A phenylalanine near the N-terminus of the target, the DNA mimic protein DMP19 C-terminal domain-containing protein from Betaproteobacteria, sits among side chains from two helices of our 84-residue minibinder. Every structure and outcome here is computed, with no measured binding data involved.

Target: MPCKGGFRGRIEEGKKRREREREHENSAERKYWLALIDRIYKTPEGIGGLSHAEKTYYAVSCLMGEVYNGGFEQYFSNSSGELYGLALDGLFEFGAEKTAGLLAQAKEVLFGDLPVPTDQSGRQKLMPTLGNDSHPAWGKLDVLDKAFYADTDQLTEKCAVYAAHHKLYKDS

Starting binder: MTRDEIFRRLRRLSRKYADESGDPELQEMVRDANYESRVIQDGSAAELLDMADYYEELVRARFPPEQQKELLGVLRALREELAK

Folding the sequences together gives this model.
Amino acid sequence: MPCKGGFRGRIEEGKKRREREREHENSAERKYWLALIDRIYKTPEGIGGLSHAEKTYYAVSCLMGEVYNGGFEQYFSNSSGELYGLALDGLFEFGAEKTAGLLAQAKEVLFGDLPVPTDQSGRQKLMPTLGNDSHPAWGKLDVLDKAFYADTDQLTEKCAVYAAHHKLYKDS
Amino acid sequence: MTRDEIFRRLRRLSRKYADESGDPELQEMVRDANYESRVIQDGSAAELLDMADYYEELVRARFPPEQQKELLGVLRALREELAK
Repeated sequence: MPCKGGFRGRIEEGKKRREREREHENSAERKYWLALIDRIYKTPEGIGGLSHAEKTYYAVSCLMGEVYNGGFEQYFSNSSGELYGLALDGLFEFGAEKTAGLLAQAKEVLFGDLPVPTDQSGRQKLMPTLGNDSHPAWGKLDVLDKAFYADTDQLTEKCAVYAAHHKLYKDS
Repeated sequence: MTRDEIFRRLRRLSRKYADESGDPELQEMVRDANYESRVIQDGSAAELLDMADYYEELVRARFPPEQQKELLGVLRALREELAK
């Protein structure tokens, strides 16, 4: 869509779209997500207190949010990268095998055969530094990000099907 | 540096510095800008120069001087690349 205020107009339209999406999700799904976050950060068990289906939904949702916002680099650099194993398993469970392949390739690009460190600083130490803009990993991740954005697995739809199947929240 | 490499550097550094600030409002502003810049990444020079103007305004208003120097340098490189 041609933007009526240039780039600033794009920023404003994007904010309005996200606000409309949040208002639409002032539904059972949005309430569930907020309750899930509260359980993770406000109870002693944290994520360990979630059921398998809840952990899977949470991990894949975090993956989608981070990669759509800032790519696989952002996903692994942020706290969300802690959830790599759950996200990978969840994508297979969803039937999103092409997307699982993209996530696994991004992990291979950044960490090779090493396990993904569970702590954020550990992941950041292994990732290429900001001062090395020409590092070949960045170009490889860019290719994977674009493939993720193409969404040939229809991940958003599969995530909703998964939630409905496991009755995570009432209706849409 | 290629146009794509300059873009990645801009998005990556702005995100890094916004995250280090601990300022949720700045983090959101940078996320929004970085998202929209990816949408128009293959756009015309005029569109990309308009984007660069937006980033420059944001950088001058919200980042500390040492980070401004680095980010404005990236924006200068982008403008020079777009002038070719």

That phenylalanine is target F7. Each candidate mutates the parent, the best binder so far, and is compared with it.

## Candidate 1: I40L

Problem: Consider I40L in helix 2, where the isoleucine rests against target F7 and R10. Does it raise, lower, or preserve predicted binding?

Solution: Preserves it, and the parent stays. Leucine reaches the same partners, probably because it is similarly sized and greasy.

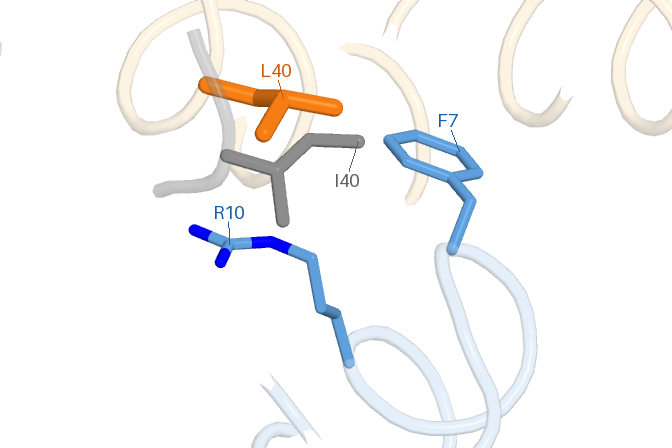
I40L beside target F7 and R10, with the old side chain gray, the new one orange and target residues blue. Throughout, dashed lines are the polar contacts of just the one model drawn; a bond that most other predictions lack is treated as absent in the text.

## Candidate 2: R38Y+I40Q

Problem: Binder R38, in helix 2, hydrogen-bonds to the target's N69 backbone and touches G70, while binder I40 meets target F7 and R10. What does R38Y+I40Q do to the complex's modelled strength?

Solution: Weakens it. No reliable pose emerges. Either the bulky ring or the loss of a nonpolar contact could be responsible.

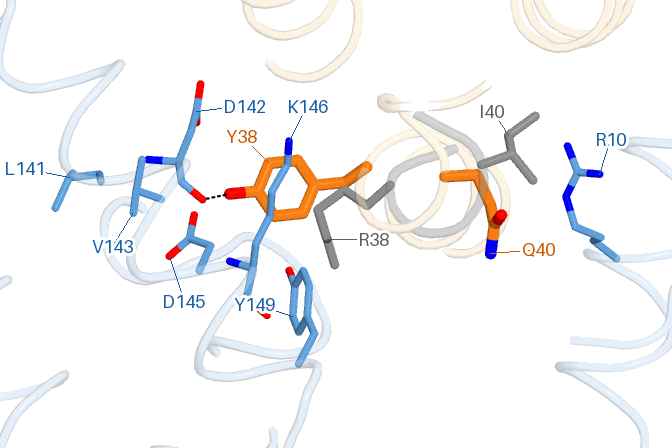
R38Y+I40Q with target R10, D142, D145, K146 and Y149.

## Candidate 3: R38V+Y54D

Problem: Binder R38 contacts target N69 and G70, and binder Y54, in helix 3, covers target F7, R8 and I11. Is R38V+Y54D a weaker or stronger partner?

Solution: Weaker, the prediction suggests, with uncertain docking. Aspartate seems a poor cover for a greasy patch, though valine may also contribute.

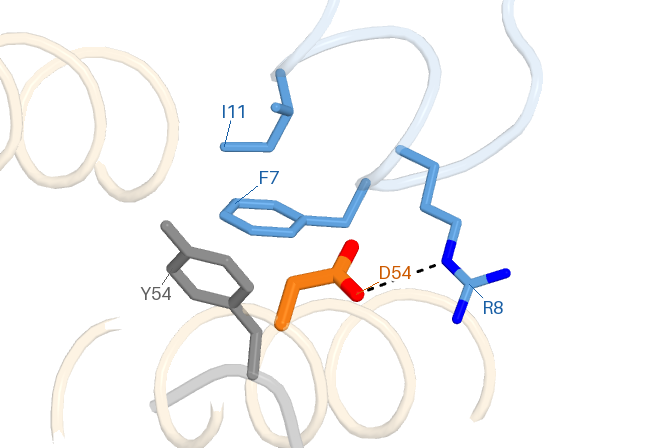
Y54D with target F7, R8 and I11.

## Candidate 4: A33L+D50Y

Problem: Binder A33, in helix 2, grazes target F7 and I11, and binder D50, in helix 3, hydrogen-bonds to the target F7 backbone. How does A33L+D50Y change predicted affinity?

Solution: It falls, and the binder has no convincing placement. Crowding or the loss of that hydrogen bond might explain it.

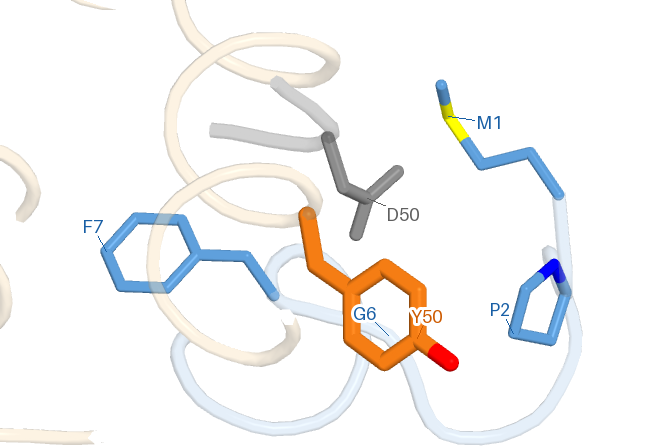
D50Y near target G6 and F7.

## Candidate 5: R8Q+R15P

Problem: Consider R8Q+R15P in helix 1. Binder R8 lies against target W138 and pairs with D142; binder R15 pairs with target E73 and hydrogen-bonds to Q74. Is predicted binding raised, lowered, or preserved?

Solution: Lowered, with no dependable pose. Both positive charges disappear, and proline may distort the helix.

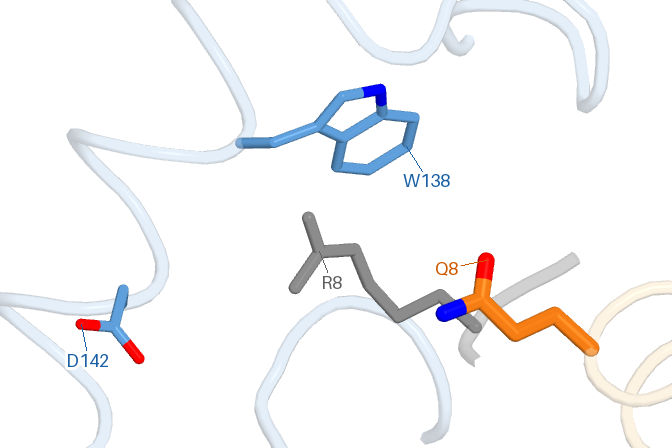
R8Q with target W138 and D142.

## Candidate 6: R38L

Problem: Binder R38 touches target G70 and the N69 backbone. What does R38L do to the complex's computed strength?

Solution: Strengthens it, making this the new parent. Leucine settles against target D142, D145 and Y149, and binder V39 gains a backbone hydrogen bond to target K146. Compact packing on this helix apparently outweighs arginine's contacts.

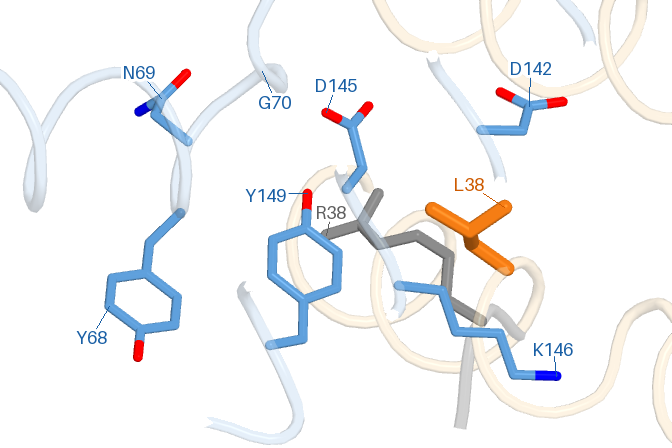
R38L with target N69, G70, D142, D145 and Y149.

## Candidate 7: Y35I+E47Q

Problem: Binder Y35, in helix 2, leans on target Y68 and Y149, while binder E47, in helix 3, has no lasting target contact. Is Y35I+E47Q a weaker or stronger partner?

Solution: Much stronger, by prediction, and both mutations carry forward. Isoleucine keeps the tyrosine contacts, binder R31 reaches target Y68, and binder Q47 stays clear. A smaller side chain may fit better between the rings, but neither mutation is tested alone.

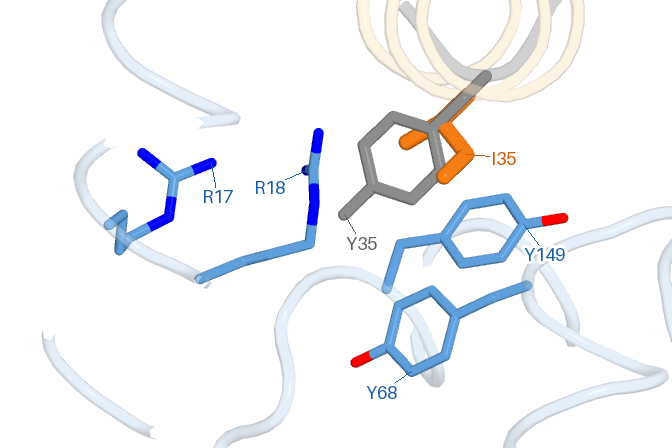
Y35I with target Y68 and Y149.

## Candidate 8: E5Y+R12I

Problem: In helix 1, binder E5 touches target D133 and S134, and binder R12 lies along target L130 and W138. How does E5Y+R12I change predicted affinity?

Solution: It falls sharply, leaving the pose unresolved. Isoleucine may lack arginine's reach, or tyrosine may crowd the target's loop.

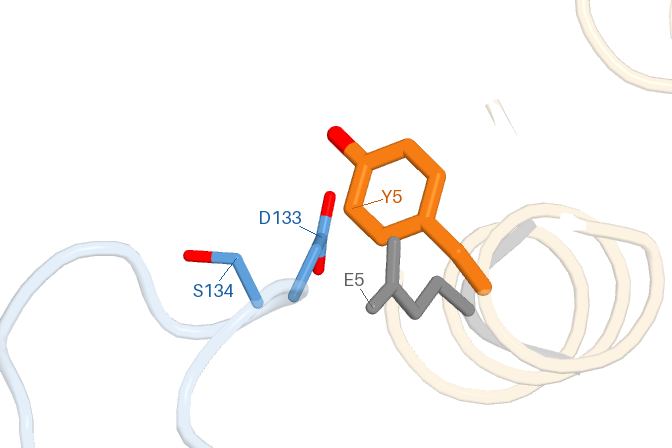
E5Y with target D133 and S134.

## Candidate 9: L38Y

Problem: Consider L38Y, where the leucine nestles among target D142, D145, K146 and Y149. Does it raise, lower, or preserve predicted binding?

Solution: Lowers it greatly, and no trustworthy arrangement appears. The rigid ring probably cannot fit here, consistent with candidate 2.

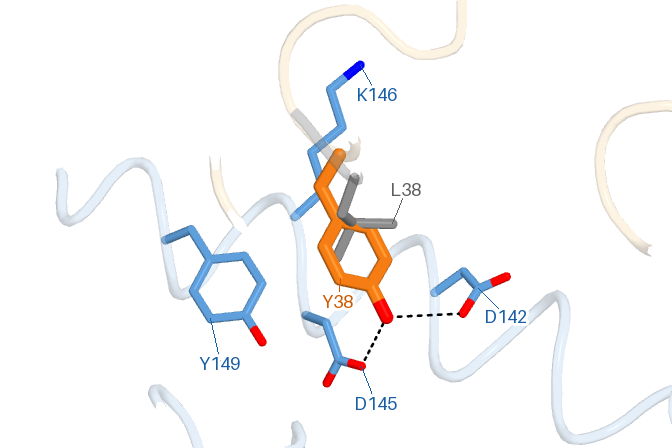
L38Y with target D142, D145, K146 and Y149.

## Candidate 10: R12Y+E36D

Problem: Binder R12 meets target L130 and W138. Binder E36, in helix 2, lies across target F7 and I11 and forms salt bridges with R10 and R18. What does R12Y+E36D do to modelled strength?

Solution: Weakens it severely, with docking left in doubt. Aspartate keeps the charge but may be too short, and losing binder R12 could also matter.

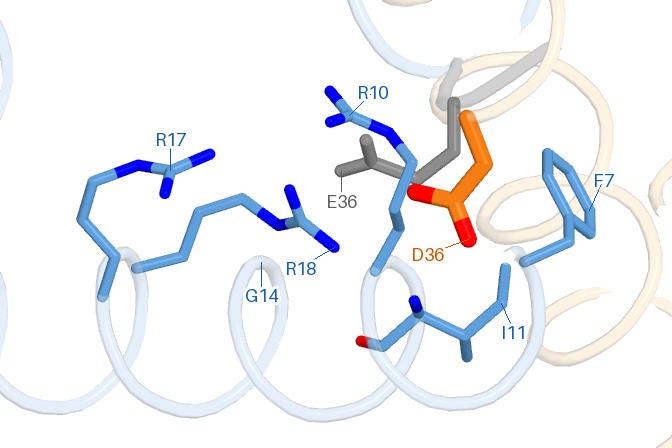
E36D, laid onto the parent's pose, with target F7, R10, I11 and R18.

## Candidate 11: V39F+Y54N

Problem: Binder V39, in helix 2, bonds through its backbone to target K146, and binder Y54 spans target F7, R8 and I11. Is V39F+Y54N a weaker or stronger partner?

Solution: Far weaker, it is predicted. Phenylalanine touches target K146 and Y149, but asparagine retains only target F7. Reduced coverage is a plausible cause, though the mutations are not separated.

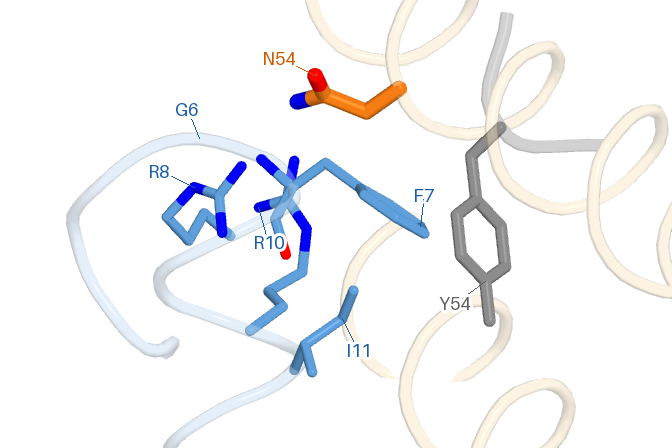
Y54N with target F7, R8 and I11.

## Candidate 12: Y55M

Problem: Binder Y55, in helix 3, touches target F7. How does Y55M change predicted affinity?

Solution: It holds steady, so the parent remains. Methionine makes no persistent target contact, suggesting this ring contributes little.

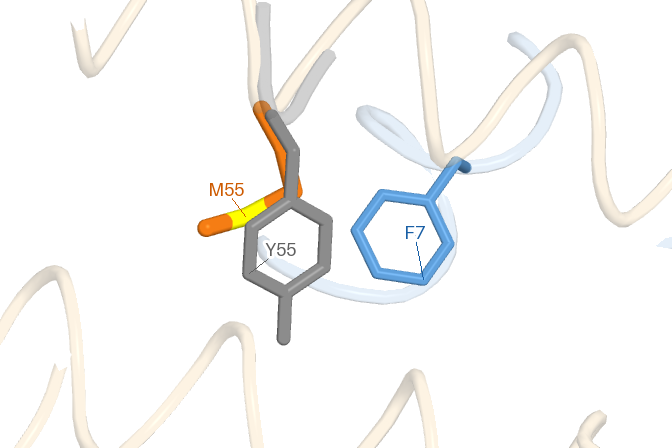
Y55M with target F7.

## Candidate 13: Y54H

Problem: Consider Y54H, where the tyrosine covers target F7, R8 and I11. Does it raise, lower, or preserve predicted binding?

Solution: Lowers it. Histidine keeps target F7 and R8 but misses I11, and new salt bridges from binder R12 do not compensate. As with aspartate and asparagine, a smaller, more polar residue seems to cover this patch poorly.

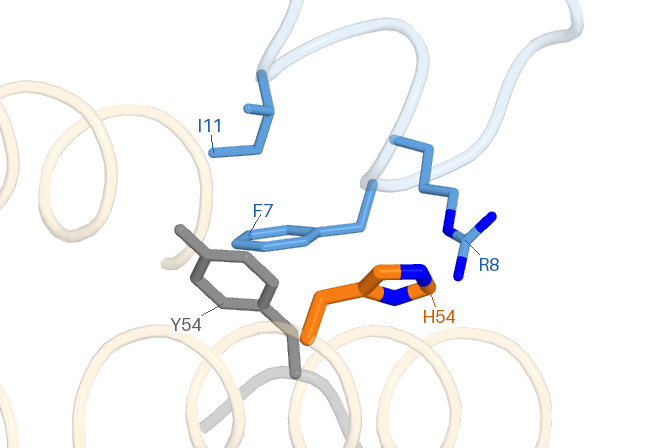
Y54H with target F7, R8 and I11.

## Candidate 14: E5Q+V39Q

Problem: Binder E5 meets target D133 and S134, and the binder V39 backbone bonds to target K146. What does E5Q+V39Q do to computed strength?

Solution: Nothing notable, and neither is kept. Binder Q5 still touches target D133, while binder Q39 only brushes target R10, K146 and Y149. The changes may be harmless or may cancel.

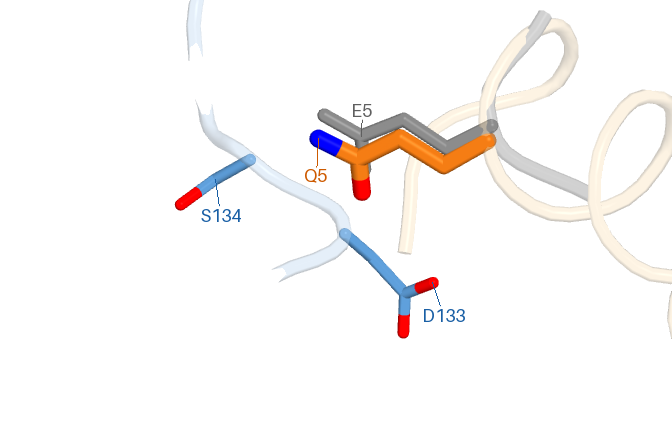
E5Q with target D133 and S134.

## Candidate 15: E5Q+F7M

Problem: Binder E5 again starts against target D133 and S134. The binder's own F7, in helix 1, has no regular target contact. Is E5Q+F7M a weaker or stronger partner?

Solution: Stronger, the modelling indicates, and both join the parent. Glutamine touches target D133, methionine stays off the interface, and binder Q41 gains a hydrogen bond to target D142. Removing a negative charge beside an aspartate could help, but candidate 14 shows no gain, so the cause remains unclear.

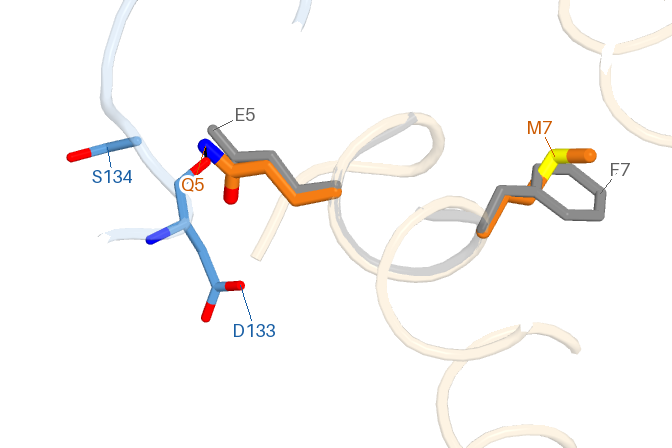
E5Q+F7M with target D133 and S134.

## Candidate 16: A33F+I35L

Problem: Binder A33 skims target F7 and I11, and binder I35 sits against target Y68 and Y149. How does A33F+I35L change predicted affinity?

Solution: It falls. Phenylalanine meets target F7 and leucine keeps both tyrosines, but binder R15 loses target Q74 and binder Y55 loses target F7. Added bulk may shift the binder, though either mutation could be responsible.

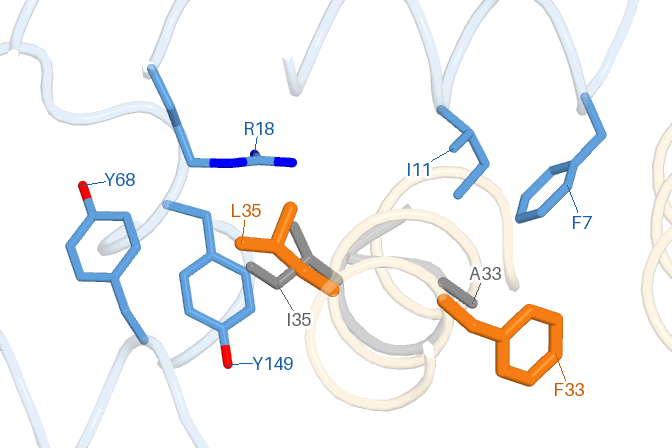
A33F+I35L with target F7, I11, Y68 and Y149.

## Candidate 17: R9K+D42N

Problem: Consider R9K+D42N. Binder R9, in helix 1, forms a salt bridge with target D133, and binder D42, in a loop, scarcely reaches target K146. Is predicted binding raised, lowered, or preserved?

Solution: Lowered. Lysine touches target D133 without the salt bridge, asparagine has no stable partner, and binder R12 loses target W138. Arginine's broad tip may suit that aspartate better, though D42N could share the blame.

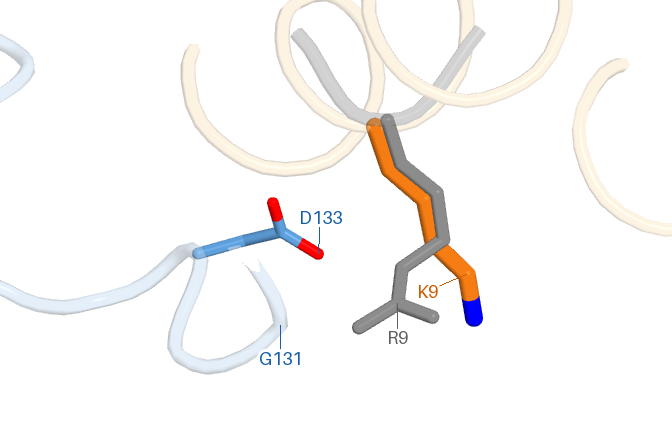
R9K with target G131 and D133.

## Candidate 18: R8Q

Problem: Binder R8 rests on target W138 and forms a salt bridge with D142. What does R8Q alone do to modelled strength?

Solution: Weakens it greatly. Glutamine still touches both and hydrogen-bonds to target D142, but binder Q41 loses its bond to that aspartate. The positive charge appears to be what is missing, in line with candidate 5.

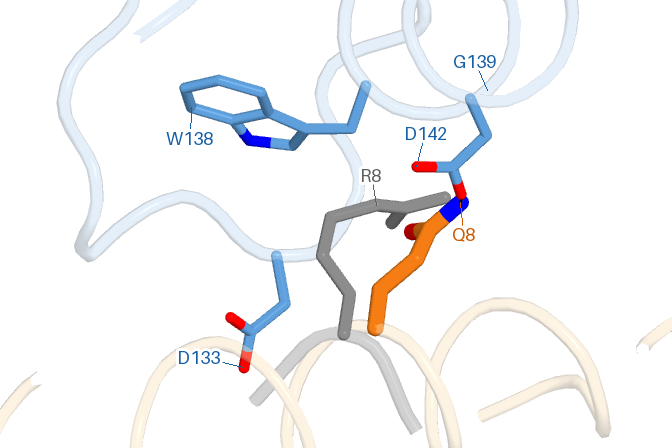
R8Q with target W138 and D142.

## What the target wants

The best design is candidate 15, carrying E5Q+F7M+Y35I+R38L+E47Q. It is predicted to bind far better than the start, with a confidently modelled interface.

Final binder: MTRDQIMRRLRRLSRKYADESGDPELQEMVRDANIESLVIQDGSAAQLLDMADYYEELVRARFPPEQQKELLGVLRALREELAK

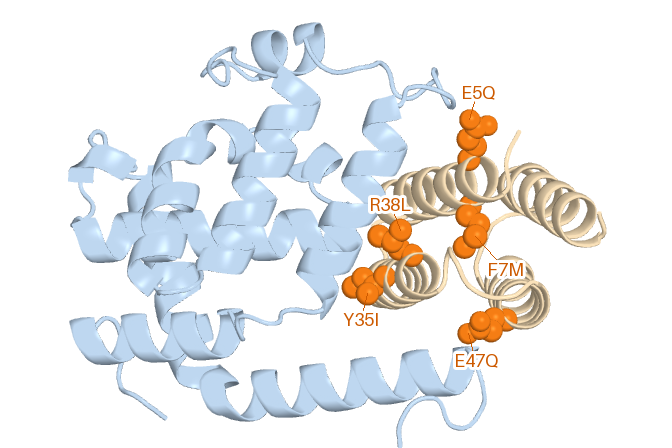
The final complex, with the target pale blue, the binder pale orange and the mutated side chains as orange spheres.

The predictions favor a large aromatic at binder position 54 over target F7, R8 and I11, arginine at 8 against target W138 and D142, and leucine at 38 beside target D145 and Y149. Less certainly, because the evidence comes from paired mutations, they favor isoleucine at binder position 35 against target Y68 and Y149, arginines at 9 and 12, glutamate at 36 near target R10, and aspartate at 50 by the target F7 backbone. Binder position 40 tolerates leucine, and 55 tolerates methionine.

They argue against tyrosine at binder position 38, smaller polar residues at 54, neutral glutamine at 8 and, tentatively, added bulk at 33.